Mutating a minibinder against Cys-tRNA(Pro)/Cys-tRNA(Cys) deacylase

The starting design is a 64-residue minibinder with four helices, set against strands and loops of the Cys-tRNA(Pro)/Cys-tRNA(Cys) deacylase from Gammaproteobacteria. Every structure and outcome here reflects a computer model's view of the interface, and none is a laboratory measurement.

Target sequence: MTPAIVTAQRAGIVFQVHEYQHDPAAESYGEEAAAALGLDPACVFKTLLVSLSGHKSPLAVAVLPVSHRLSLKAIAKALGAKKADMADPKAAERSSGYVVGGISPLGQKKALPTVIDSSAEALPQINVSAGRRGLEIELAPADLARLTRGIFAPLITE

Starting binder sequence: SKALEALFRKELEGINIGALKARGVTEEEALARFREREEAGKITTEADIRRELRAFLAEVRKRQ

Backbone model:
Amino acid sequence: MTPAIVTAQRAGIVFQVHEYQHDPAAESYGEEAAAALGLDPACVFKTLLVSLSGHKSPLAVAVLPVSHRLSLKAIAKALGAKKADMADPKAAERSSGYVVGGISPLGQKKALPTVIDSSAEALPQINVSAGRRGLEIELAPADLARLTRGIFAPLITE
Amino acid sequence: SKALEALFRKELEGINIGALKARGVTEEEALARFREREEAGKITTEADIRRELRAFLAEVRKRQ
Repeated sequence: MTPAIVTAQRAGIVFQVHEYQHDPAAESYGEEAAAALGLDPACVFKTLLVSLSGHKSPLAVAVLPVSHRLSLKAIAKALGAKKADMADPKAAERSSGYVVGGISPLGQKKALPTVIDSSAEALPQINVSAGRRGLEIELAPADLARLTRGIFAPLITE
Repeated sequence: SKALEALFRKELEGINIGALKARGVTEEEALARFREREEAGKITTEADIRRELRAFLAEVRKRQ
């Protein structure tokens, strides 16, 4: 049981865990998950950490569809920060308690400001990493926002 | 069919059963709905099972 699954279980939310055999050579982990699980890529979300300038928190979490790229300006705007950059991978691992490529927005070691791409609001369920590659948790976006104290805002580049 | 039902039972194993039970949903209720939907022609592939289960779980979330 990963910290993400423990968190969801203790919260009493309705969720489903999916496991699939991942290919170590795959370059796009999230699109691999969508294909393996027979899911629309629009309902599979990746979790990235960013560093912030001009904000009380030095780090934040972005949750967005795997088929899109994060807009650093958009997450900075959503959080009222001056600027955002991709977090150093080792800092992301230390903060979250996960390994890059399998970071979950749930059950991180440090509670961080979390922004979920607004496309999630129209979906009855979304998939995020459950804390390692090849392990996904499917849950309602409102439950994710509640458990992370996250907000919904546009995060993707067009 | 027996093969589709076995796949449905396997999908149920990935669900937080405690949360379903807290909302008054038993495995028997889930299976009964599956059989009804299969008889109605709505479930003929494995992909149909996943789609139907997602719809069911969305319904269950509204039971509070």

In the binder's first helix, E11 hydrogen-bonds to target Q16, and G14 pairs its backbone with that of target V17. In the following loop, I15 rests on target Q16, while N16 bonds to the backbone of target I13 and F15. Binder A19, L20, R23, L57 and R61 gather around target V14, and binder R54 forms a salt bridge with target E138. This is the first working design, and each new design is made from the working design and compared with it.

What does E11T do in the binder's first helix?

Result: It is predicted to impair binding. Glutamate bonds to target Q16 through both side chain and backbone, whereas the threonine design cannot be placed with confidence. The shorter side chain may lack the reach.

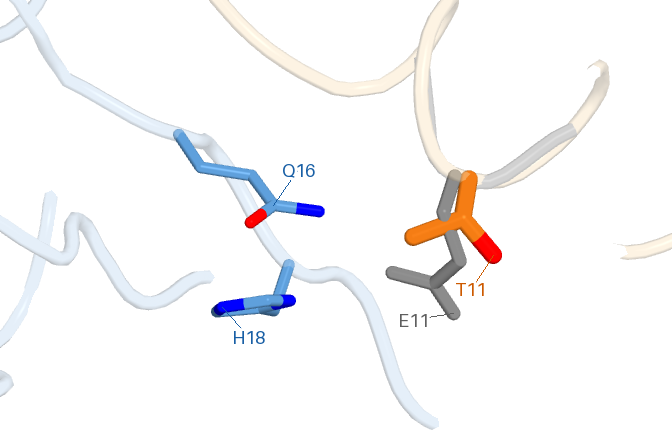
E11T is overlaid on the earlier pose near target Q16 and H18, with the old side chain gray, the new one orange and target residues blue. These views use one predicted model apiece and draw its polar contacts as dashes; some don't hold up in repeat predictions, and the text doesn't count them.

How does A19L+L57K, in the second and fourth helices, fare?

Result: The calculation disfavors it. Both original side chains lie against target V14, and no reliable pose emerges once they change. Extra bulk or a charge beside that nonpolar valine could be responsible.

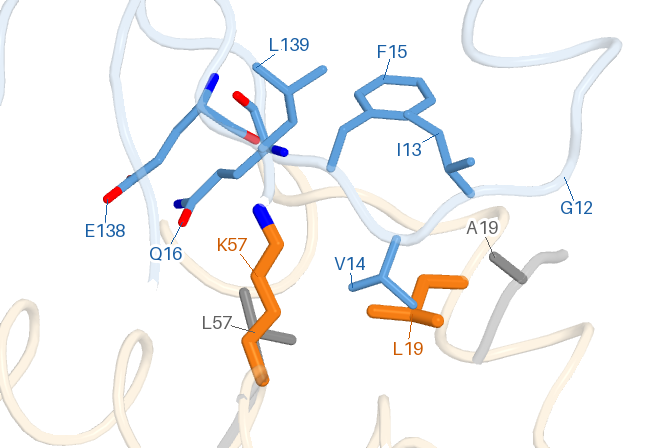
A19L+L57K is overlaid on the earlier pose, with target residues including V14, Q16 and E138.

What about R23Y+L53R+R61I?

Result: This design is predicted to bind worse. Binder R23 and R61 flank target V14 and bond to the backbone of target G12 and V14, respectively, while binder L53 only grazes target Q16. The new design's placement is uncertain, perhaps because the arginine bonds are lost, though no mutation is isolated.

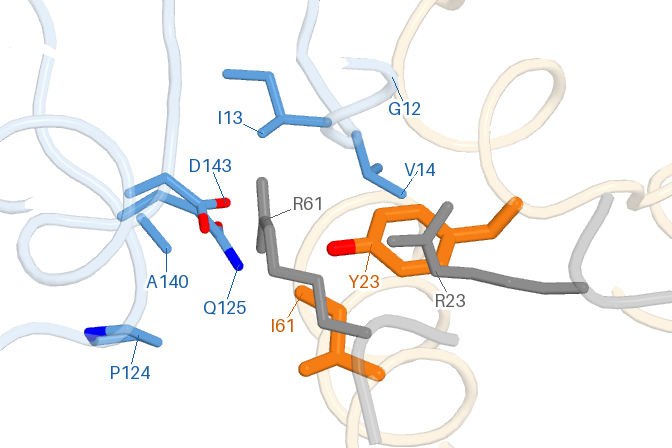
R23Y and R61I are overlaid on the earlier pose, with target residues including G12, V14, Q125 and A140.

What happens with G14T in the first helix?

Result: It is a predicted loss. Glycine pairs with the backbone of target V17, and with threonine the model finds no convincing arrangement. Threonine has the same backbone bonding groups, so that contact does not explain the loss.

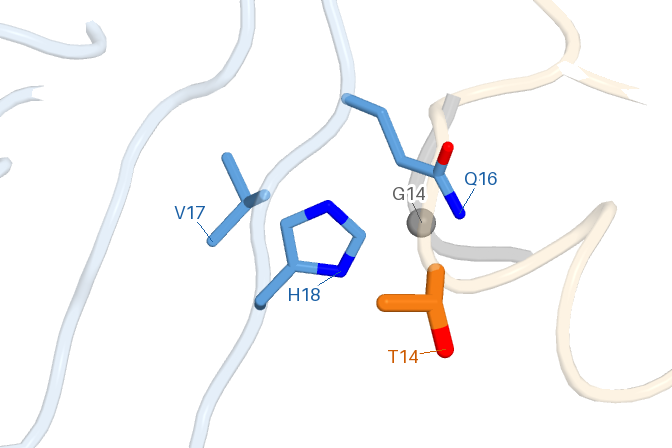
G14T is overlaid on the earlier pose beside target Q16, V17 and H18.

What is the effect of E36R+A58E?

Result: The pair is predicted to be harmless but brings no clear gain, so the working design stays. Binder position 36 has no lasting target contact with either charge. Binder A58 skims target Q125 and E58 skims P124 and Q125, suggesting a tolerant spot on the rim.

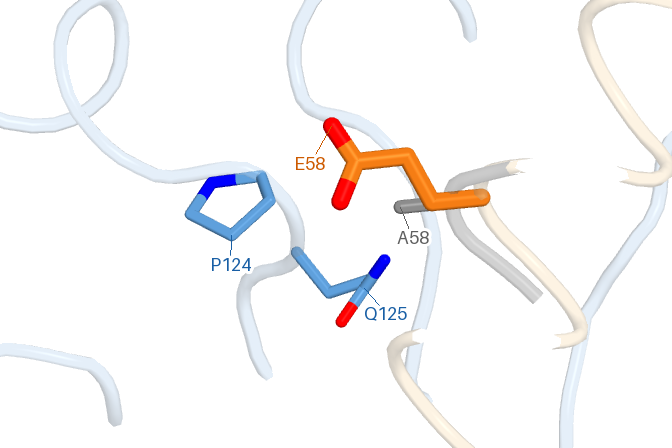
A58E is shown beside target P124 and Q125.

What comes of G14T+A30F?

Result: It is a large predicted gain and becomes the working design. Binder T14 keeps the backbone pairing with target V17, hydrogen-bonds to Q16 and leans on H18, roles that suit a side chain bearing a hydroxyl and a methyl group. Binder E11 loses a hydrogen bond to target Q16, and binder L57 stops packing against target V14.

Since G14T alone is disfavored, A30F makes the difference when threonine is present. Yet position 30, in the third helix, has no steady target contact before or after. Phenylalanine may support the binder's own fold, but it is not tested alone.

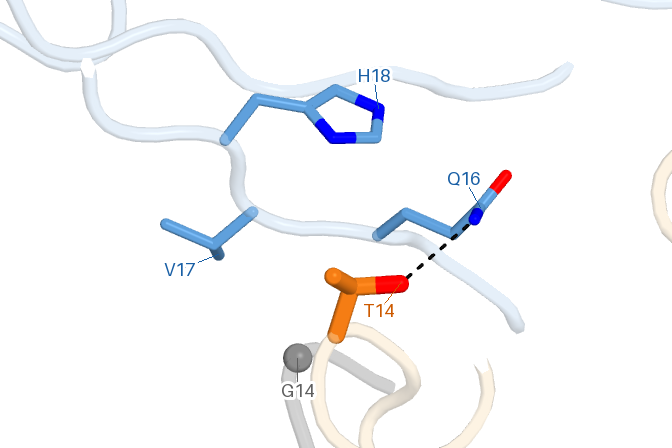
G14T is shown with target Q16, V17 and H18.

How does the design respond to N16W+V60L?

Result: It is predicted to bind far worse. Binder N16 bonds to the backbone of target I13 and F15 and nestles against F15, while binder V60 only brushes target V14. The variant has no dependable pose. Tryptophan probably cannot mimic the compact amide of asparagine, although V60L may contribute.

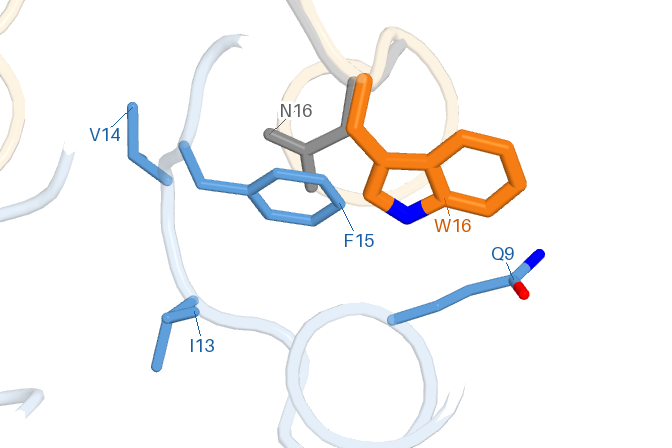
N16W is shown with target Q9, I13, V14 and F15.

What does R54E do in the fourth helix?

Result: The calculation strongly disfavors it. Arginine lies against target Q125 and E138, bonding to Q125 through its own backbone and forming a salt bridge with E138. Glutamate leaves the placement uncertain, plausibly because attraction to E138 turns into repulsion.

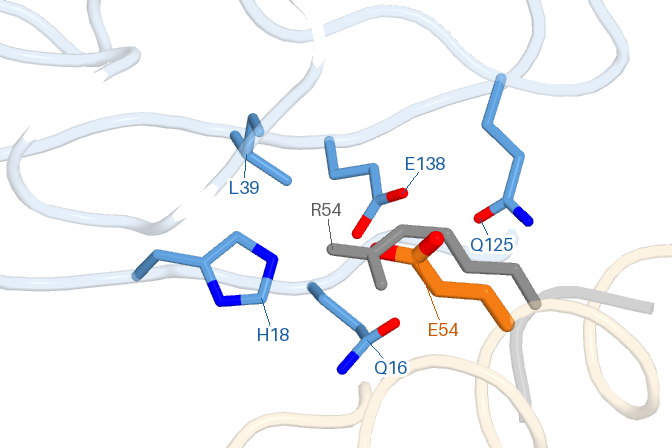
R54E is shown with target residues including Q125 and E138.

Where does T14V+L53Y lead?

Result: It brings a large predicted loss, with no trustworthy pose. Valine has threonine's shape but lacks the hydroxyl for bonding to target Q16. That may matter, but so may the larger tyrosine at binder position 53, where leucine hardly reaches the same glutamine.

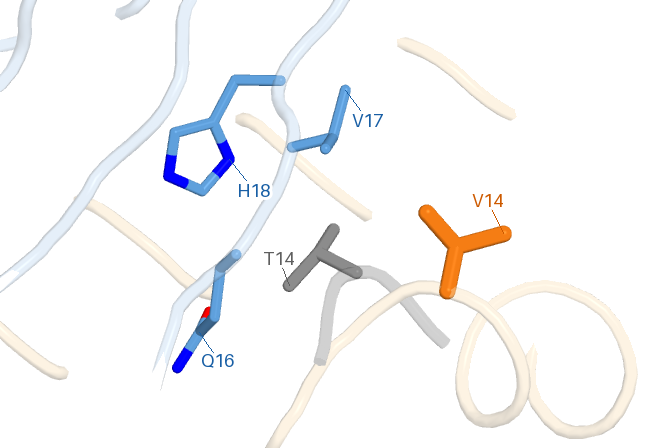
T14V is shown with target Q16, V17 and H18.

And T14P?

Result: It is predicted to be very harmful. Threonine engages target Q16, V17 and H18, while the proline design cannot be positioned reliably. Proline has neither a hydroxyl nor a backbone NH and restricts the chain's shape, so it likely disrupts pairing with the target strand.

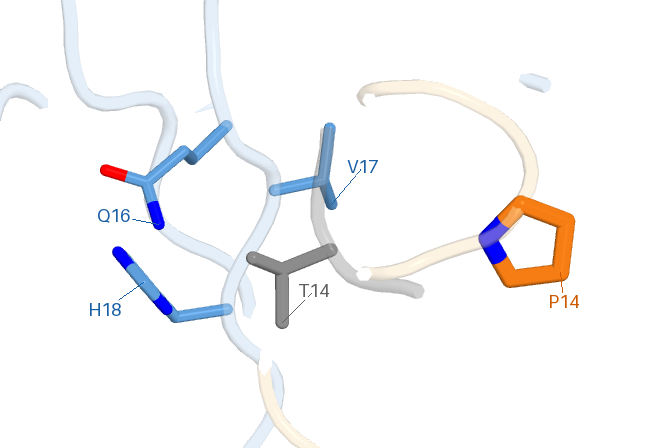
T14P is overlaid on the earlier pose beside target Q16, V17 and H18.

How does T14Q+R23K+R54E compare?

Result: It is predicted to impair binding severely. The mutations alter the binder's partners for target Q16, the G12 backbone and E138, and no clear pose remains. R54E is a large predicted loss by itself, so little can be concluded about the other two.

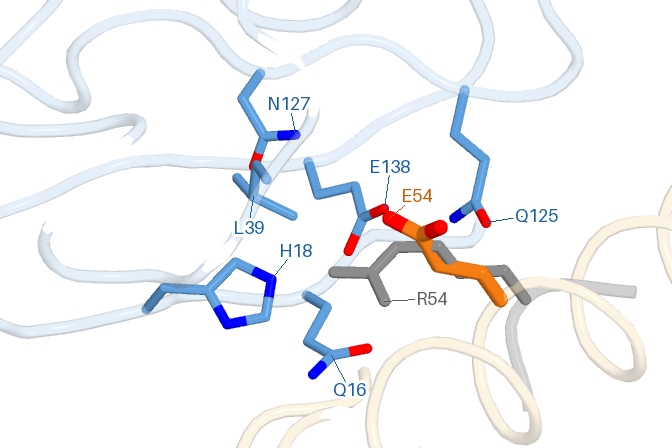
R54E is shown with target residues including Q125, N127 and E138.

What follows from E11S+R23Q?

Result: Predicted binding is far worse, and the placement is unresolved. Binder E11 now only skims target Q16 and H18, whereas binder R23 bonds to the backbone of target G12 and lies against V14. Losing the long arginine seems the likelier cause, though the mutations are not separated.

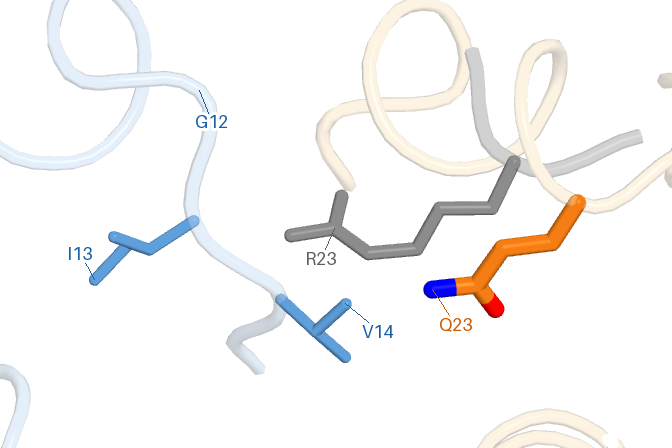
R23Q is shown with target G12, I13 and V14.

What does L12M do in the first helix?

Result: It is predicted to improve binding and joins the working design. Neither leucine nor methionine holds a contact with the target, so direct contacts do not explain the gain. The more flexible methionine might fit better within the binder.

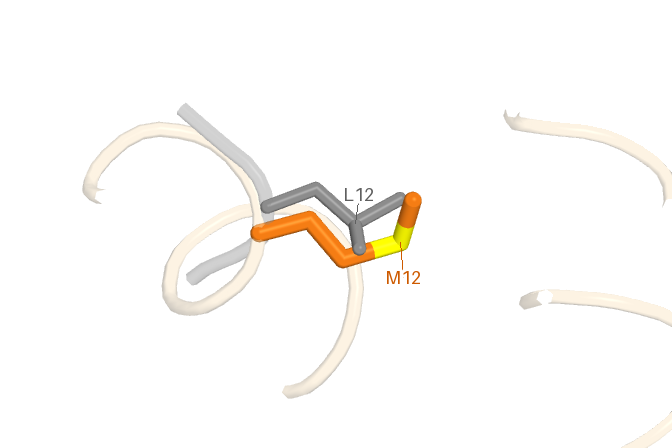
L12M is shown, with no target residue near enough to draw.

What happens with V60Y in the fourth helix?

Result: It is strongly disfavored by the calculation. Valine brushes target V14, and tyrosine makes no lasting target contact. Elsewhere, binder L20 gains packing against target V14, but binder T14 no longer packs against target H18, nor binder R54 against target Q125. Binder R61 also loses its bond to the target V14 backbone. The bulky ring seems to shift how the binder sits.

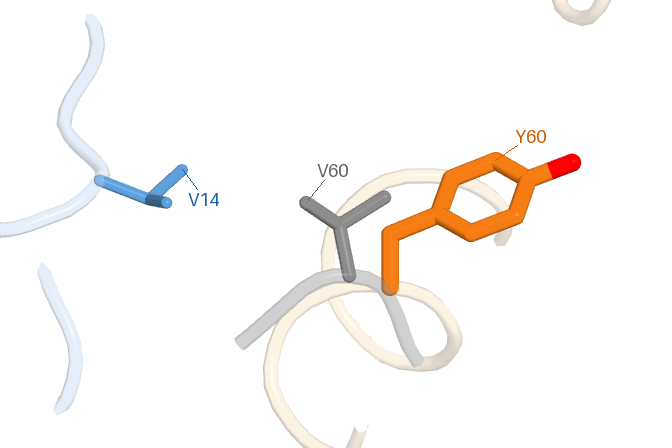
V60Y is shown with target V14.

How does T14Q+A19I+A58E fare?

Result: The predicted loss is large, and the model settles on no firm pose. A58E, near target Q125, appears harmless when paired with E36R earlier. Suspicion therefore falls on replacing threonine beside target Q16 and H18, or on enlarging the alanine against target V14.

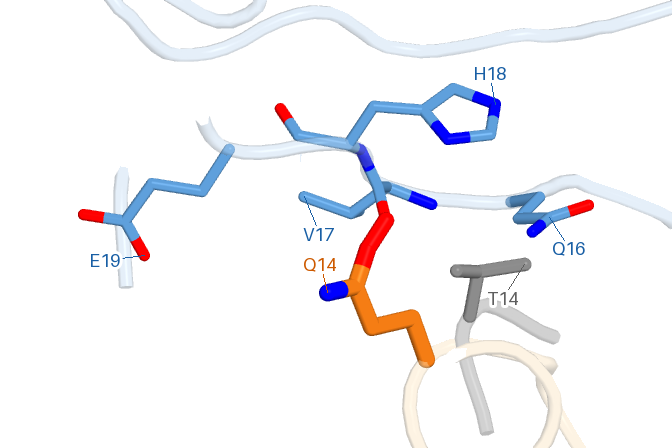
T14Q is shown with target Q16, V17, H18 and E19.

What about N16S+R50L?

Result: This design is predicted to bind much worse. The binder's N16 side chain bonds to the backbone of target I13 and F15, and its R50 to that of target G38. Serine is shorter and leucine's side chain cannot hydrogen-bond, and either change could explain why the pose becomes uncertain.

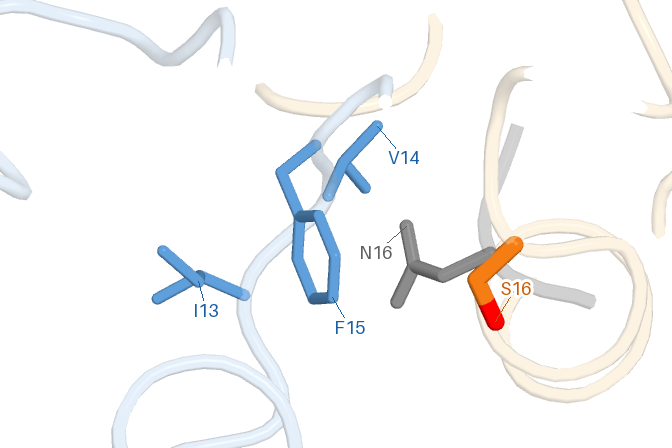
N16S is overlaid on the earlier pose beside target I13, V14 and F15.

What is the effect of I15N+N16W+R61F?

Result: The combination is predicted to be very harmful and yields no credible placement. Binder I15 only grazes target F15 and Q16, but binder N16 and R61 both bond to the target's backbone, and R61 also rests on target V14, Q125 and A140. Rigid aromatic rings probably cannot reproduce those polar contacts.

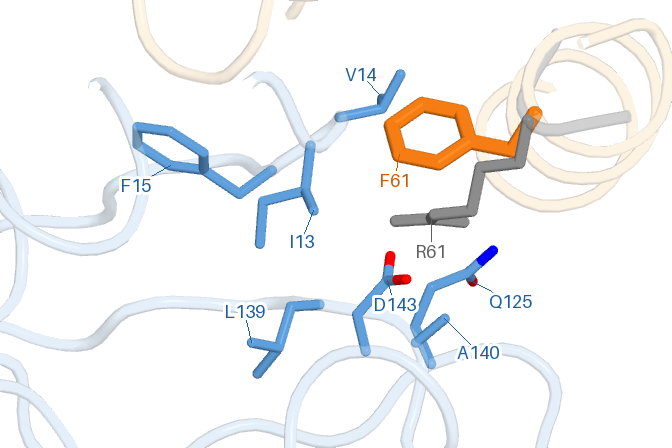
R61F is overlaid on the earlier pose, with target residues including V14, Q125 and A140.

What does T14E do?

Result: It is a large predicted loss. Threonine fits against target Q16 and H18 while pairing with V17, and the glutamate design has no reliable pose. A long, charged side chain may be ill suited to such a close approach.

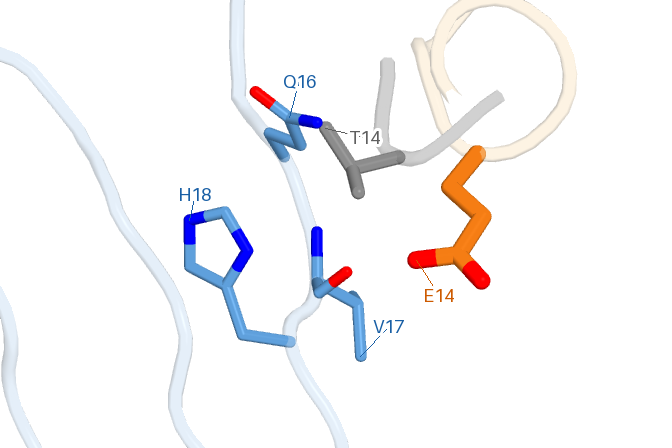
T14E is shown with target Q16, V17 and H18.

What comes of E39A+T45S+I49M?

Result: The calculation favors it, and all three mutations enter the working design. They sit in the third helix, the following loop and the fourth helix, without steady target contacts before or after. Binder R54 loses its backbone bond to target Q125. The contacts do not account for the gain, and no single mutation can be credited.

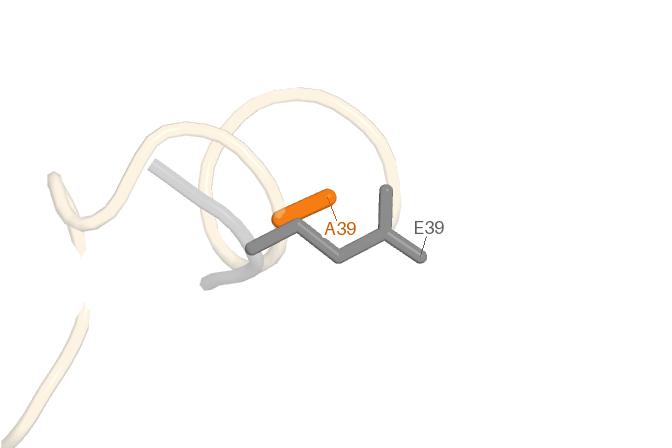
E39A is shown, with no target residue close enough to appear.

This last design is the best overall. It carries L12M+G14T+A30F+E39A+T45S+I49M, has a confidently modelled interface and is predicted to bind far better than the start.

Final binder sequence: SKALEALFRKEMETINIGALKARGVTEEEFLARFREREAAGKITSEADMRRELRAFLAEVRKRQ

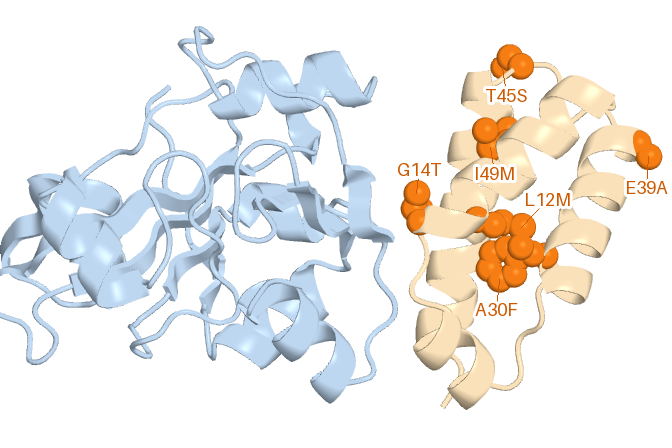
The whole final complex is shown with the target pale blue, the binder pale orange and side chains that differ from the start as orange spheres.

What, then, does this target want from a binder? The predictions favor one that follows the target's backbone from G12 to H18 with compact polar residues. Threonine at binder position 14, accompanied by binder F30, engages target Q16, V17 and H18, and asparagine at binder position 16 bonds to target I13 and F15. Around target V14, the favored designs keep a small alanine at binder position 19 and arginines at 23 and 61, whose long side chains both pack and reach the target backbone. Binder R54 supplies a positive charge opposite target E138, and binder L57 offers nonpolar packing against target Q16.

The predictions disfavor glutamate at binder position 54, proline or glutamate at 14 and tyrosine at 60. They also go against every design that replaces binder N16, A19, R23 or R61, though those mutations always come with others. Every predicted gain includes a mutation with no steady target contact, so the predictions favor keeping the interface side chains while exploring the rest of the binder.